# Tuning a minibinder against a DUF5659 domain-containing protein

The target is a DUF5659 domain-containing protein from Chloroflexales.

Target sequence: MTKNPLFAYVQKHHATQQPFFERTITSATIRGLMLLKLYALPSLYRQGDFTCVGLYENDVATLLFYHASNTQEVLTELTPFVSTQDLAAIQDIISDLEQRISRFKRNTDNA

Starting binder: SDAEDILIRAIALDTLVFFAGGDPELKELFRRKLRRTRSASVREALKRFLFLSSRAEFRREASQ

The two are predicted to dock like this:
Amino acid sequence: MTKNPLFAYVQKHHATQQPFFERTITSATIRGLMLLKLYALPSLYRQGDFTCVGLYENDVATLLFYHASNTQEVLTELTPFVSTQDLAAIQDIISDLEQRISRFKRNTDNA
Amino acid sequence: SDAEDILIRAIALDTLVFFAGGDPELKELFRRKLRRTRSASVREALKRFLFLSSRAEFRREASQ
Repeated sequence: MTKNPLFAYVQKHHATQQPFFERTITSATIRGLMLLKLYALPSLYRQGDFTCVGLYENDVATLLFYHASNTQEVLTELTPFVSTQDLAAIQDIISDLEQRISRFKRNTDNA
Repeated sequence: SDAEDILIRAIALDTLVFFAGGDPELKELFRRKLRRTRSASVREALKRFLFLSSRAEFRREASQ
């Protein structure tokens, strides 16, 4: 049972069914994952749950690295579900992650 | 690539924390599979789900 409006929106518009073991699960698409994890991050920071902050930021970085997501579209799509303050925080998080990805890509040409 | 797909699948399992709110049947299924699965990537995905699900129960947003 999902009471959160963003969770319901993602489940309706950005989800797919896939087999996992003997079950069929409903999972988010790449866009759905971006929306869900970025949405959660300001709240996780306020709660001080920095273990989950780290996991979700790494997940978003992984998604950005392998799938060139349009982050402006993601921010626009998030806007109805978050406060102006939280949207600004999410934008700052995305900017930081994009800078870290750029540094990583430059450094991996040594490998 | 296979490494990319495995990571995306692990991340995708987290959506069950958001959608299902910690379905006990699913948690028990995943605990059983974790004990028997030999694939390291599947094991990590199951561990992530179980970890996040337990924390979400203590961190659920209050609209109470």

Every structure and outcome here comes from computer prediction, not from measurement.

## Along the binder's first helix

Is the E4Q, R48A candidate predicted to bind better than the starting design, worse, or the same?

Result: Worse. In the starting binder, Glu4 rests on the target's Tyr66 and hydrogen-bonds to its His67, while Arg48 forms a salt bridge with its Asp59. Alanine cannot make that bridge, but the candidate has no reliable pose to show which change matters. The starting design remains the current lead.

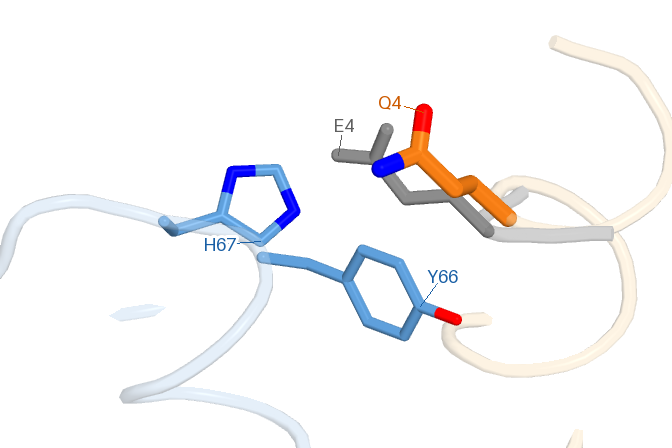
E4Q near the target's Tyr66 and His67, with the old side chain gray, the new one orange and target residues blue. Each close-up shows one of several predicted models, with close polar atoms joined by dashes; the text goes by what most predictions agree on, which may be fewer bonds.

Do R9L, F19Y, F30A and L52I improve predicted binding?

Result: No, it is about on a par, so the lead stays. The binder's Phe19 nestles among the target's Val10, Gln11, Thr26, Ser27 and Leu36, whereas tyrosine only grazes that area. Ala30 and Ile52 also loosen their contacts, and Leu9 stays peripheral. New contacts from the binder's second helix to the target's Phe20 and Glu22 may compensate.

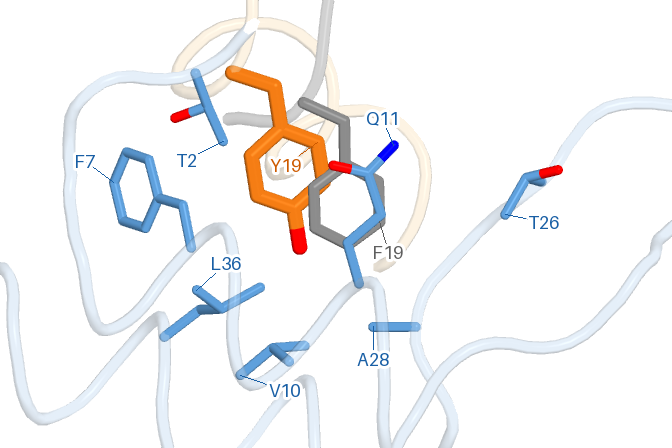
F19Y with the target's Val10, Gln11, Thr26 and Leu36.

If the current lead acquires T15S and E57S, which way does predicted binding move?

Result: Upward, and both changes are kept. The binder's Thr15 lay against the target's Ala28 and Leu33; the smaller serine hydrogen-bonds to the Ala28 backbone. On the fourth helix, Ser57 bonds to the target's Asp49, which glutamate may have repelled. Either change could be responsible.

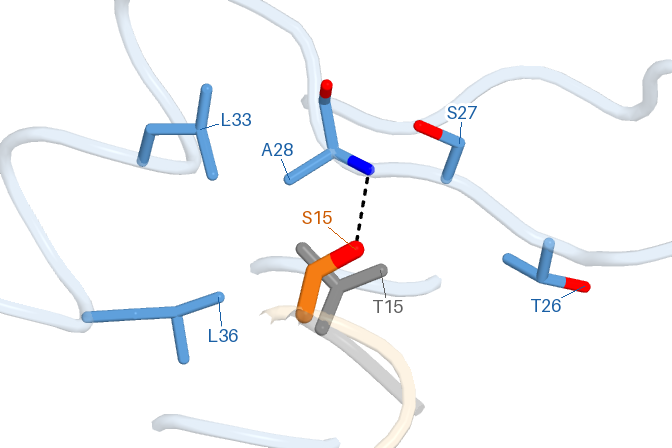
T15S beside the target's Ala28 and Leu33.

Are I11V, F18L, F19R and R55K a predicted upgrade?

Result: No, a downgrade, and they are dropped. The model cannot place this candidate with confidence. The binder's Ile11 and Phe18, which cover the target's Leu33 and Leu36 respectively, both shrink, and Arg19 brings charge to a largely nonpolar patch. Lys55 retains the charge that paired with the target's Asp49, so lost packing seems the likelier cause.

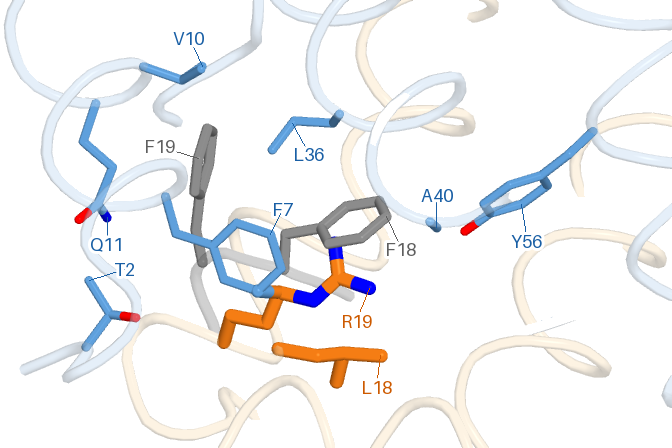
F19R and F18L near the target's Phe7, Val10, Leu36 and Tyr56.

With L7I, L13G, R48K and L52M, is predicted binding better, worse or the same?

Result: Far worse, with no dependable pose, so the lead stands. The binder's three leucines touched the target's Thr62, Phe20 and Leu55, respectively. Gly13 removes a side chain and may destabilize the helix, while Lys48 may not reproduce arginine's pairing with the target's Asp59.

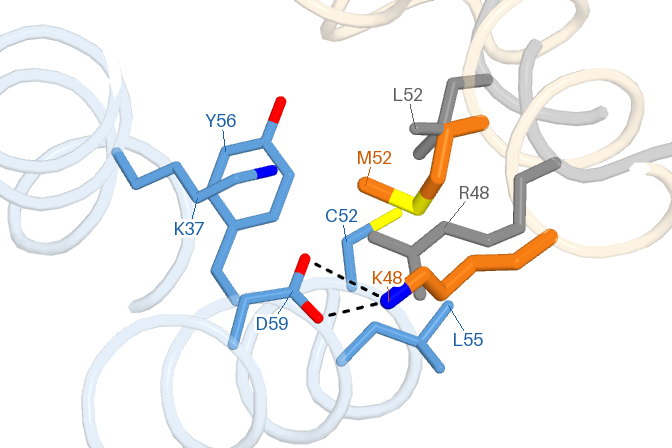
R48K and L52M near the target's Leu55 and Asp59.

## Around the target's Phe7, Lys37 and Asp59

Does A62L improve predicted binding?

Result: Yes, and it joins the lead. The binder's Ala62 made no consistent contact, but leucine reaches the target's Phe7. Since this change comes alone, it earns the credit, probably by covering more of that hydrophobic ring.

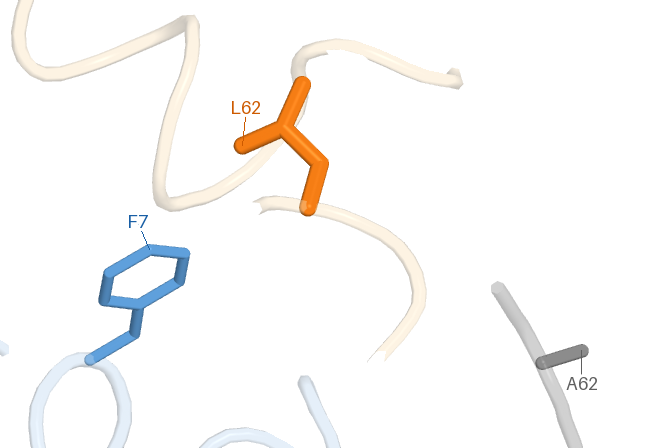
A62L beside the target's Phe7, with the old binder laid onto the new pose.

Where do I11M, D14E, L26I and K33G take predicted binding?

Result: Upward, and all four carry forward. The binder's flexible Met11 adds the target's Leu63 to its contacts while leaving Lys37. Glu14 keeps the salt bridge to that lysine and, being longer than aspartate, also hydrogen-bonds to the target's Tyr56. Ile26 stays marginal. Gly33 gives up a bridge to the target's Glu22, which the binder's Arg32 takes over.

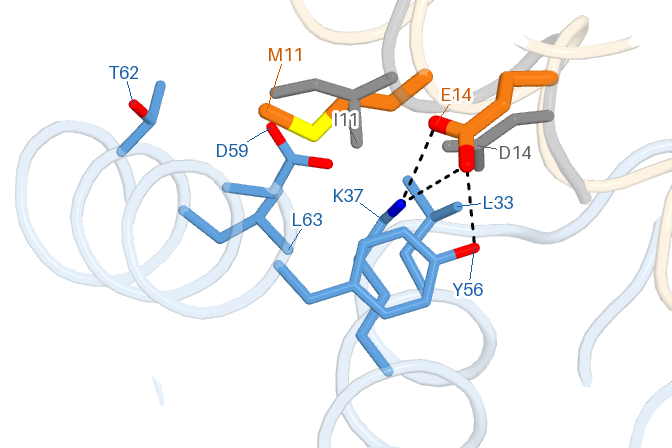
I11M and D14E among the target's Lys37, Tyr56, Asp59 and Leu63.

Is the combination L7Y, E14K, R48N and A56G an upgrade in the model?

Result: No, a steep downgrade, and it is discarded. The binder's Tyr7 and Lys14 both engage the target's Asp59, but Lys14 now faces a like charge in the target's Lys37. Asn48 loses arginine's bridge to Asp59, and Gly56 may weaken the fourth helix. Rearranging these charges could be costly, though no change is isolated.

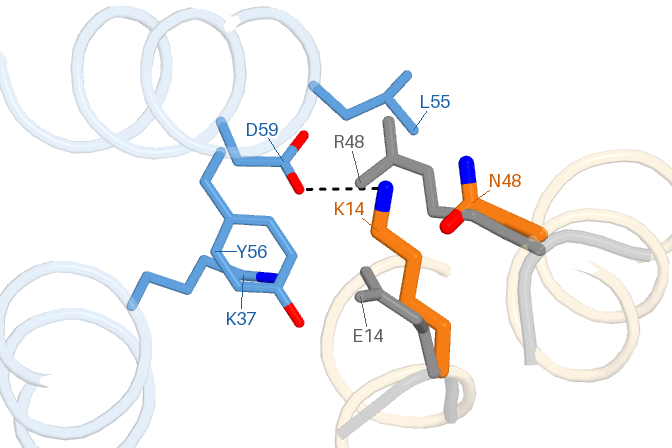
E14K and R48N near the target's Lys37 and Asp59.

## The rim of the interface

Do I26K and R60H make predicted binding better, worse or the same?

Result: Far worse, so neither stays. The binder's Ile26 only brushed the target's Ile25, and lysine makes no lasting contact. His60 actually sits closer against the target's Gln47 than arginine did. The binder's Arg32 loses its bridge to the target's Glu22, but the contacts hardly explain so large a fall.

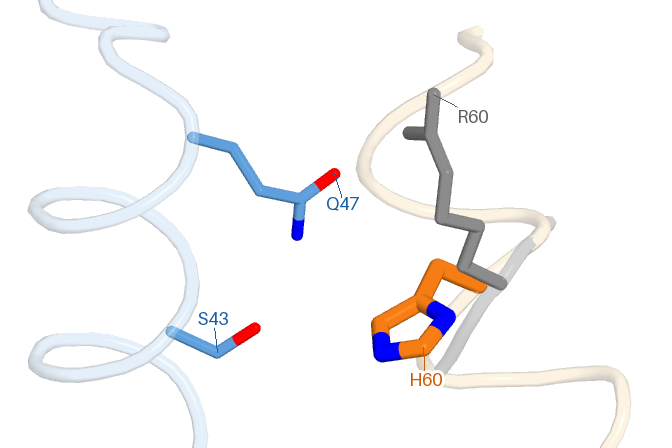
R60H near the target's Ser43 and Gln47.

Does predicted binding improve with L16A and V42Q?

Result: Yes, and this becomes the current lead. The binder's Ala16 still meets the target's Ile25, and Gln42, like valine, only skims the target's Phe20. The first helix gains contacts with the target's Thr62 and Ala15, although its Glu14 loses its salt bridge and hydrogen bond. The helix may simply settle differently.

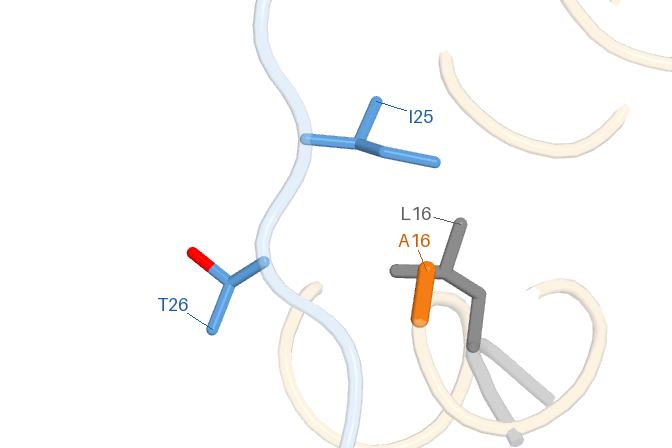
L16A beside the target's Ile25 and Thr26.

If the lead takes on F18W and R60H, which direction does predicted binding go?

Result: Sharply downward; both are rejected. The binder's bulkier Trp18 keeps the target's Phe7 but trades Leu36 for Tyr56. His60 loses arginine's hydrogen bond to the target's Gln47. R60H has now featured in two large declines, which casts suspicion on it without clearing tryptophan.

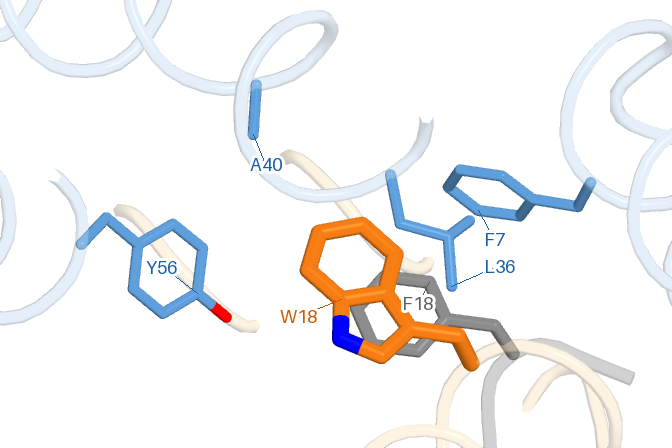
F18W among the target's Phe7, Leu36 and Tyr56.

Are R36Q and F58D a predicted upgrade?

Result: No, a major downgrade, leaving the lead unchanged. The binder's Gln36 still touches the target's Phe21 but lacks the charge to pair with its Glu22. Asp58 replaces a hydrophobic ring with a negative charge near the target's Asp49. Both plausibly hurt.

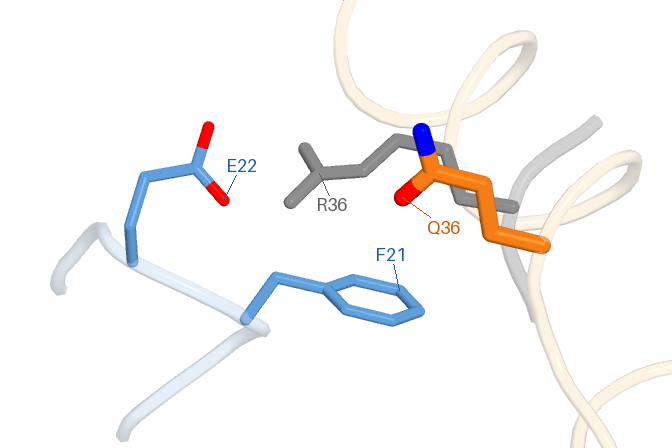
R36Q beside the target's Phe21 and Glu22.

Is the E4L, G33I candidate predicted to be better, worse or the same?

Result: Far worse, and it is set aside. The binder's Leu4 stays against the target's Tyr66 but loses glutamate's hydrogen bond to it and the contact with Thr62. Ile33 adds packing on the target's Phe20 and Phe21. Its bulk might shift the binder, though the contacts give no clear cause.

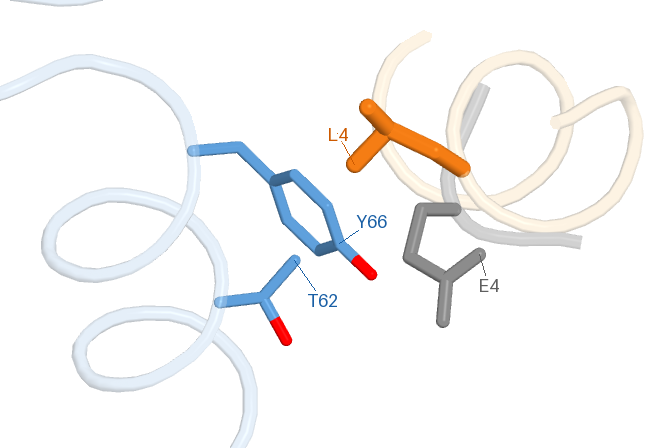
E4L near the target's Thr62 and Tyr66.

## Facing the target's Thr26 to Ala28

Does S15M improve predicted binding?

Result: No, it declines severely, and serine stays. The binder's Ser15 tucks against the target's Ala28 and hydrogen-bonds to its backbone. Methionine has no hydroxyl and yields no trustworthy pose. With threonine also accommodated earlier, this site probably has room only for a small side chain.

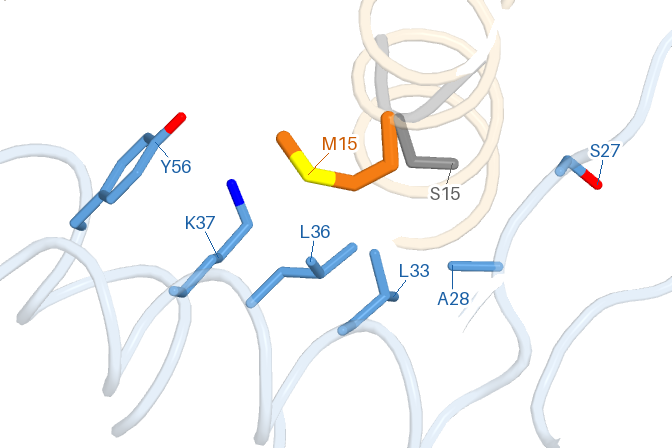
S15M among the target's Ala28, Leu33 and Leu36.

Which way do F19M and E61D move predicted binding?

Result: Far downward, so the lead holds. The binder's Met19 touches the same target residues as phenylalanine, though perhaps less snugly than a flat ring. The shorter Asp61 loses glutamate's packing on the target's Ala40 and Tyr56, along with a hydrogen bond to the latter. The blame cannot be divided.

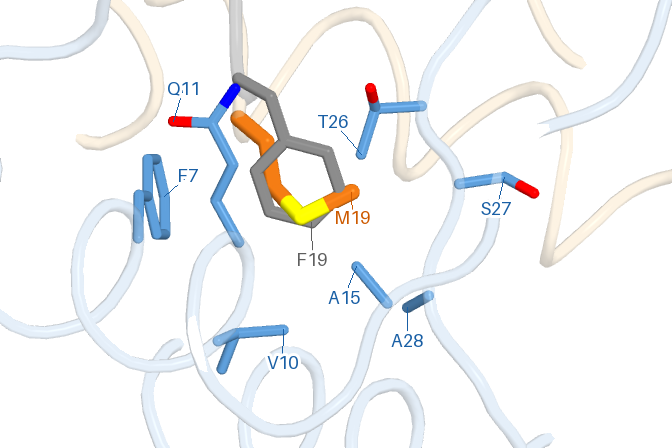
F19M among the target's Val10, Gln11, Thr26 and Ala28.

## The binder's helix ends and their neighbors

Do E4A and F30Y amount to a predicted upgrade?

Result: Yes, an upgrade, and both are adopted. The binder's Ala4 touches the target's Tyr66 without a hydrogen bond, so that bond appears dispensable and its loss alone seems unlikely to explain the E4L candidate. Tyr30 covers the target's Phe20 and Ile25 as phenylalanine did. The binder's Glu14 regains the target's Lys37 and Tyr56, but that also happened in a much poorer candidate, so the gain remains unexplained.

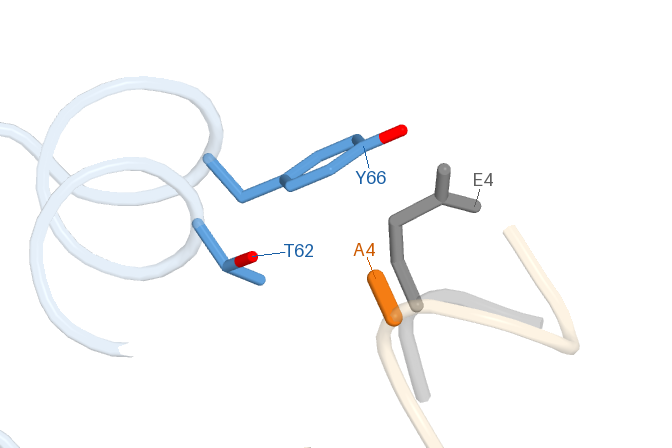
E4A near the target's Thr62 and Tyr66.

Do D2R, L13F, A45G and E61V leave predicted binding better, worse or the same?

Result: Better, and all enter the lead. The binder's Phe13 extends leucine's contact with the target's Phe20 to Gln18 and Ile25. Val61 exchanges hydrogen bonds to the target's Ser43 and Gln47 for nonpolar packing on its Ala40 and Leu44. Binder positions 2 and 45 make no steady contact before or after, so broader hydrophobic coverage is the likelier explanation.

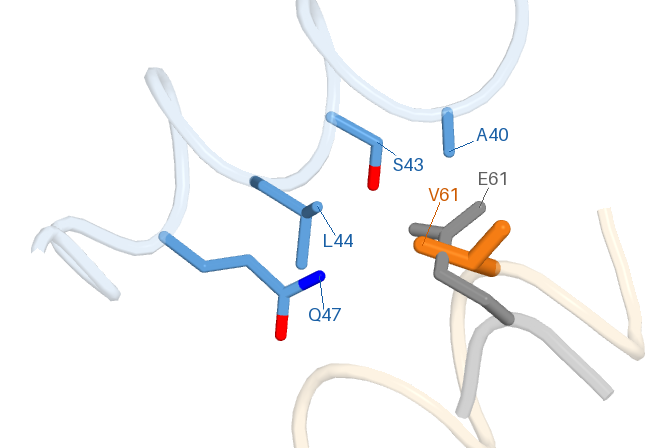
E61V among the target's Ala40, Ser43, Leu44 and Gln47.

Is predicted binding improved by R48F and Q64H?

Result: No, it falls heavily, and neither is kept. The model finds no convincing pose. The binder's Arg48 lay along the target's Leu55 and bridged to Asp59, a pairing phenylalanine cannot make. Gln64 hydrogen-bonded to the target's Tyr39 and Ser43, which histidine may not match.

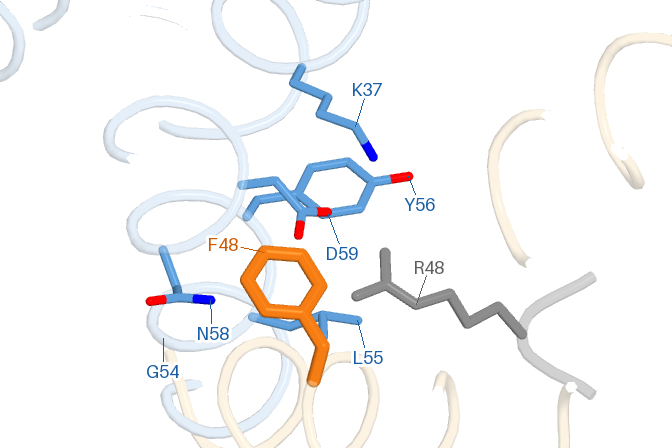
R48F near the target's Leu55 and Asp59, with the variant laid onto the earlier design's pose.

## What this target wants

The best design is the candidate that added D2R, L13F, A45G and E61V. It is predicted to bind far better than the start, with a confidently modelled interface.

Final binder: SRAADILIRAMAFESAVFFAGGDPEIKELYRRGLRRTRSASQREGLKRFLFLSSRASFRRVLSQ

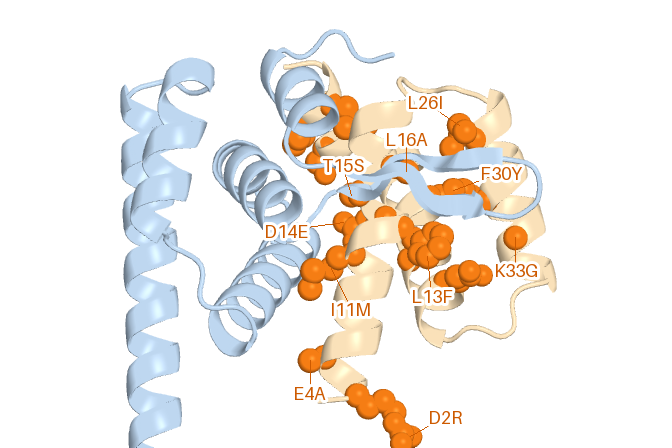
The final complex, with the target pale blue, the binder pale orange and side chains that differ from the start as orange spheres.

The predictions favor a largely hydrophobic first helix on the binder: Met11 against the target's Leu33 and Leu63, Phe13 against its Phe20 and Ile25, and Phe18 and Phe19 around its Leu36. Position 15 suits a small residue, with serine bonding to the target's Ala28 backbone. On the binder's fourth helix, nonpolar Val61 and Leu62 cover the target's Leu44 and Phe7, respectively.

The favored polar partners are the binder's Glu14 for the target's Lys37, Arg48 for its Asp59, and Arg55 and Ser57 for its Asp49. Every candidate replacing Arg48 fares worse, although always with other changes aboard.

The predictions discourage bulk at binder position 15 and, less directly, positive charge at 14 or 19, negative charge at 58, and histidine at 60. Only A62L and S15M are tested alone, so the other preferences are inferences from grouped changes.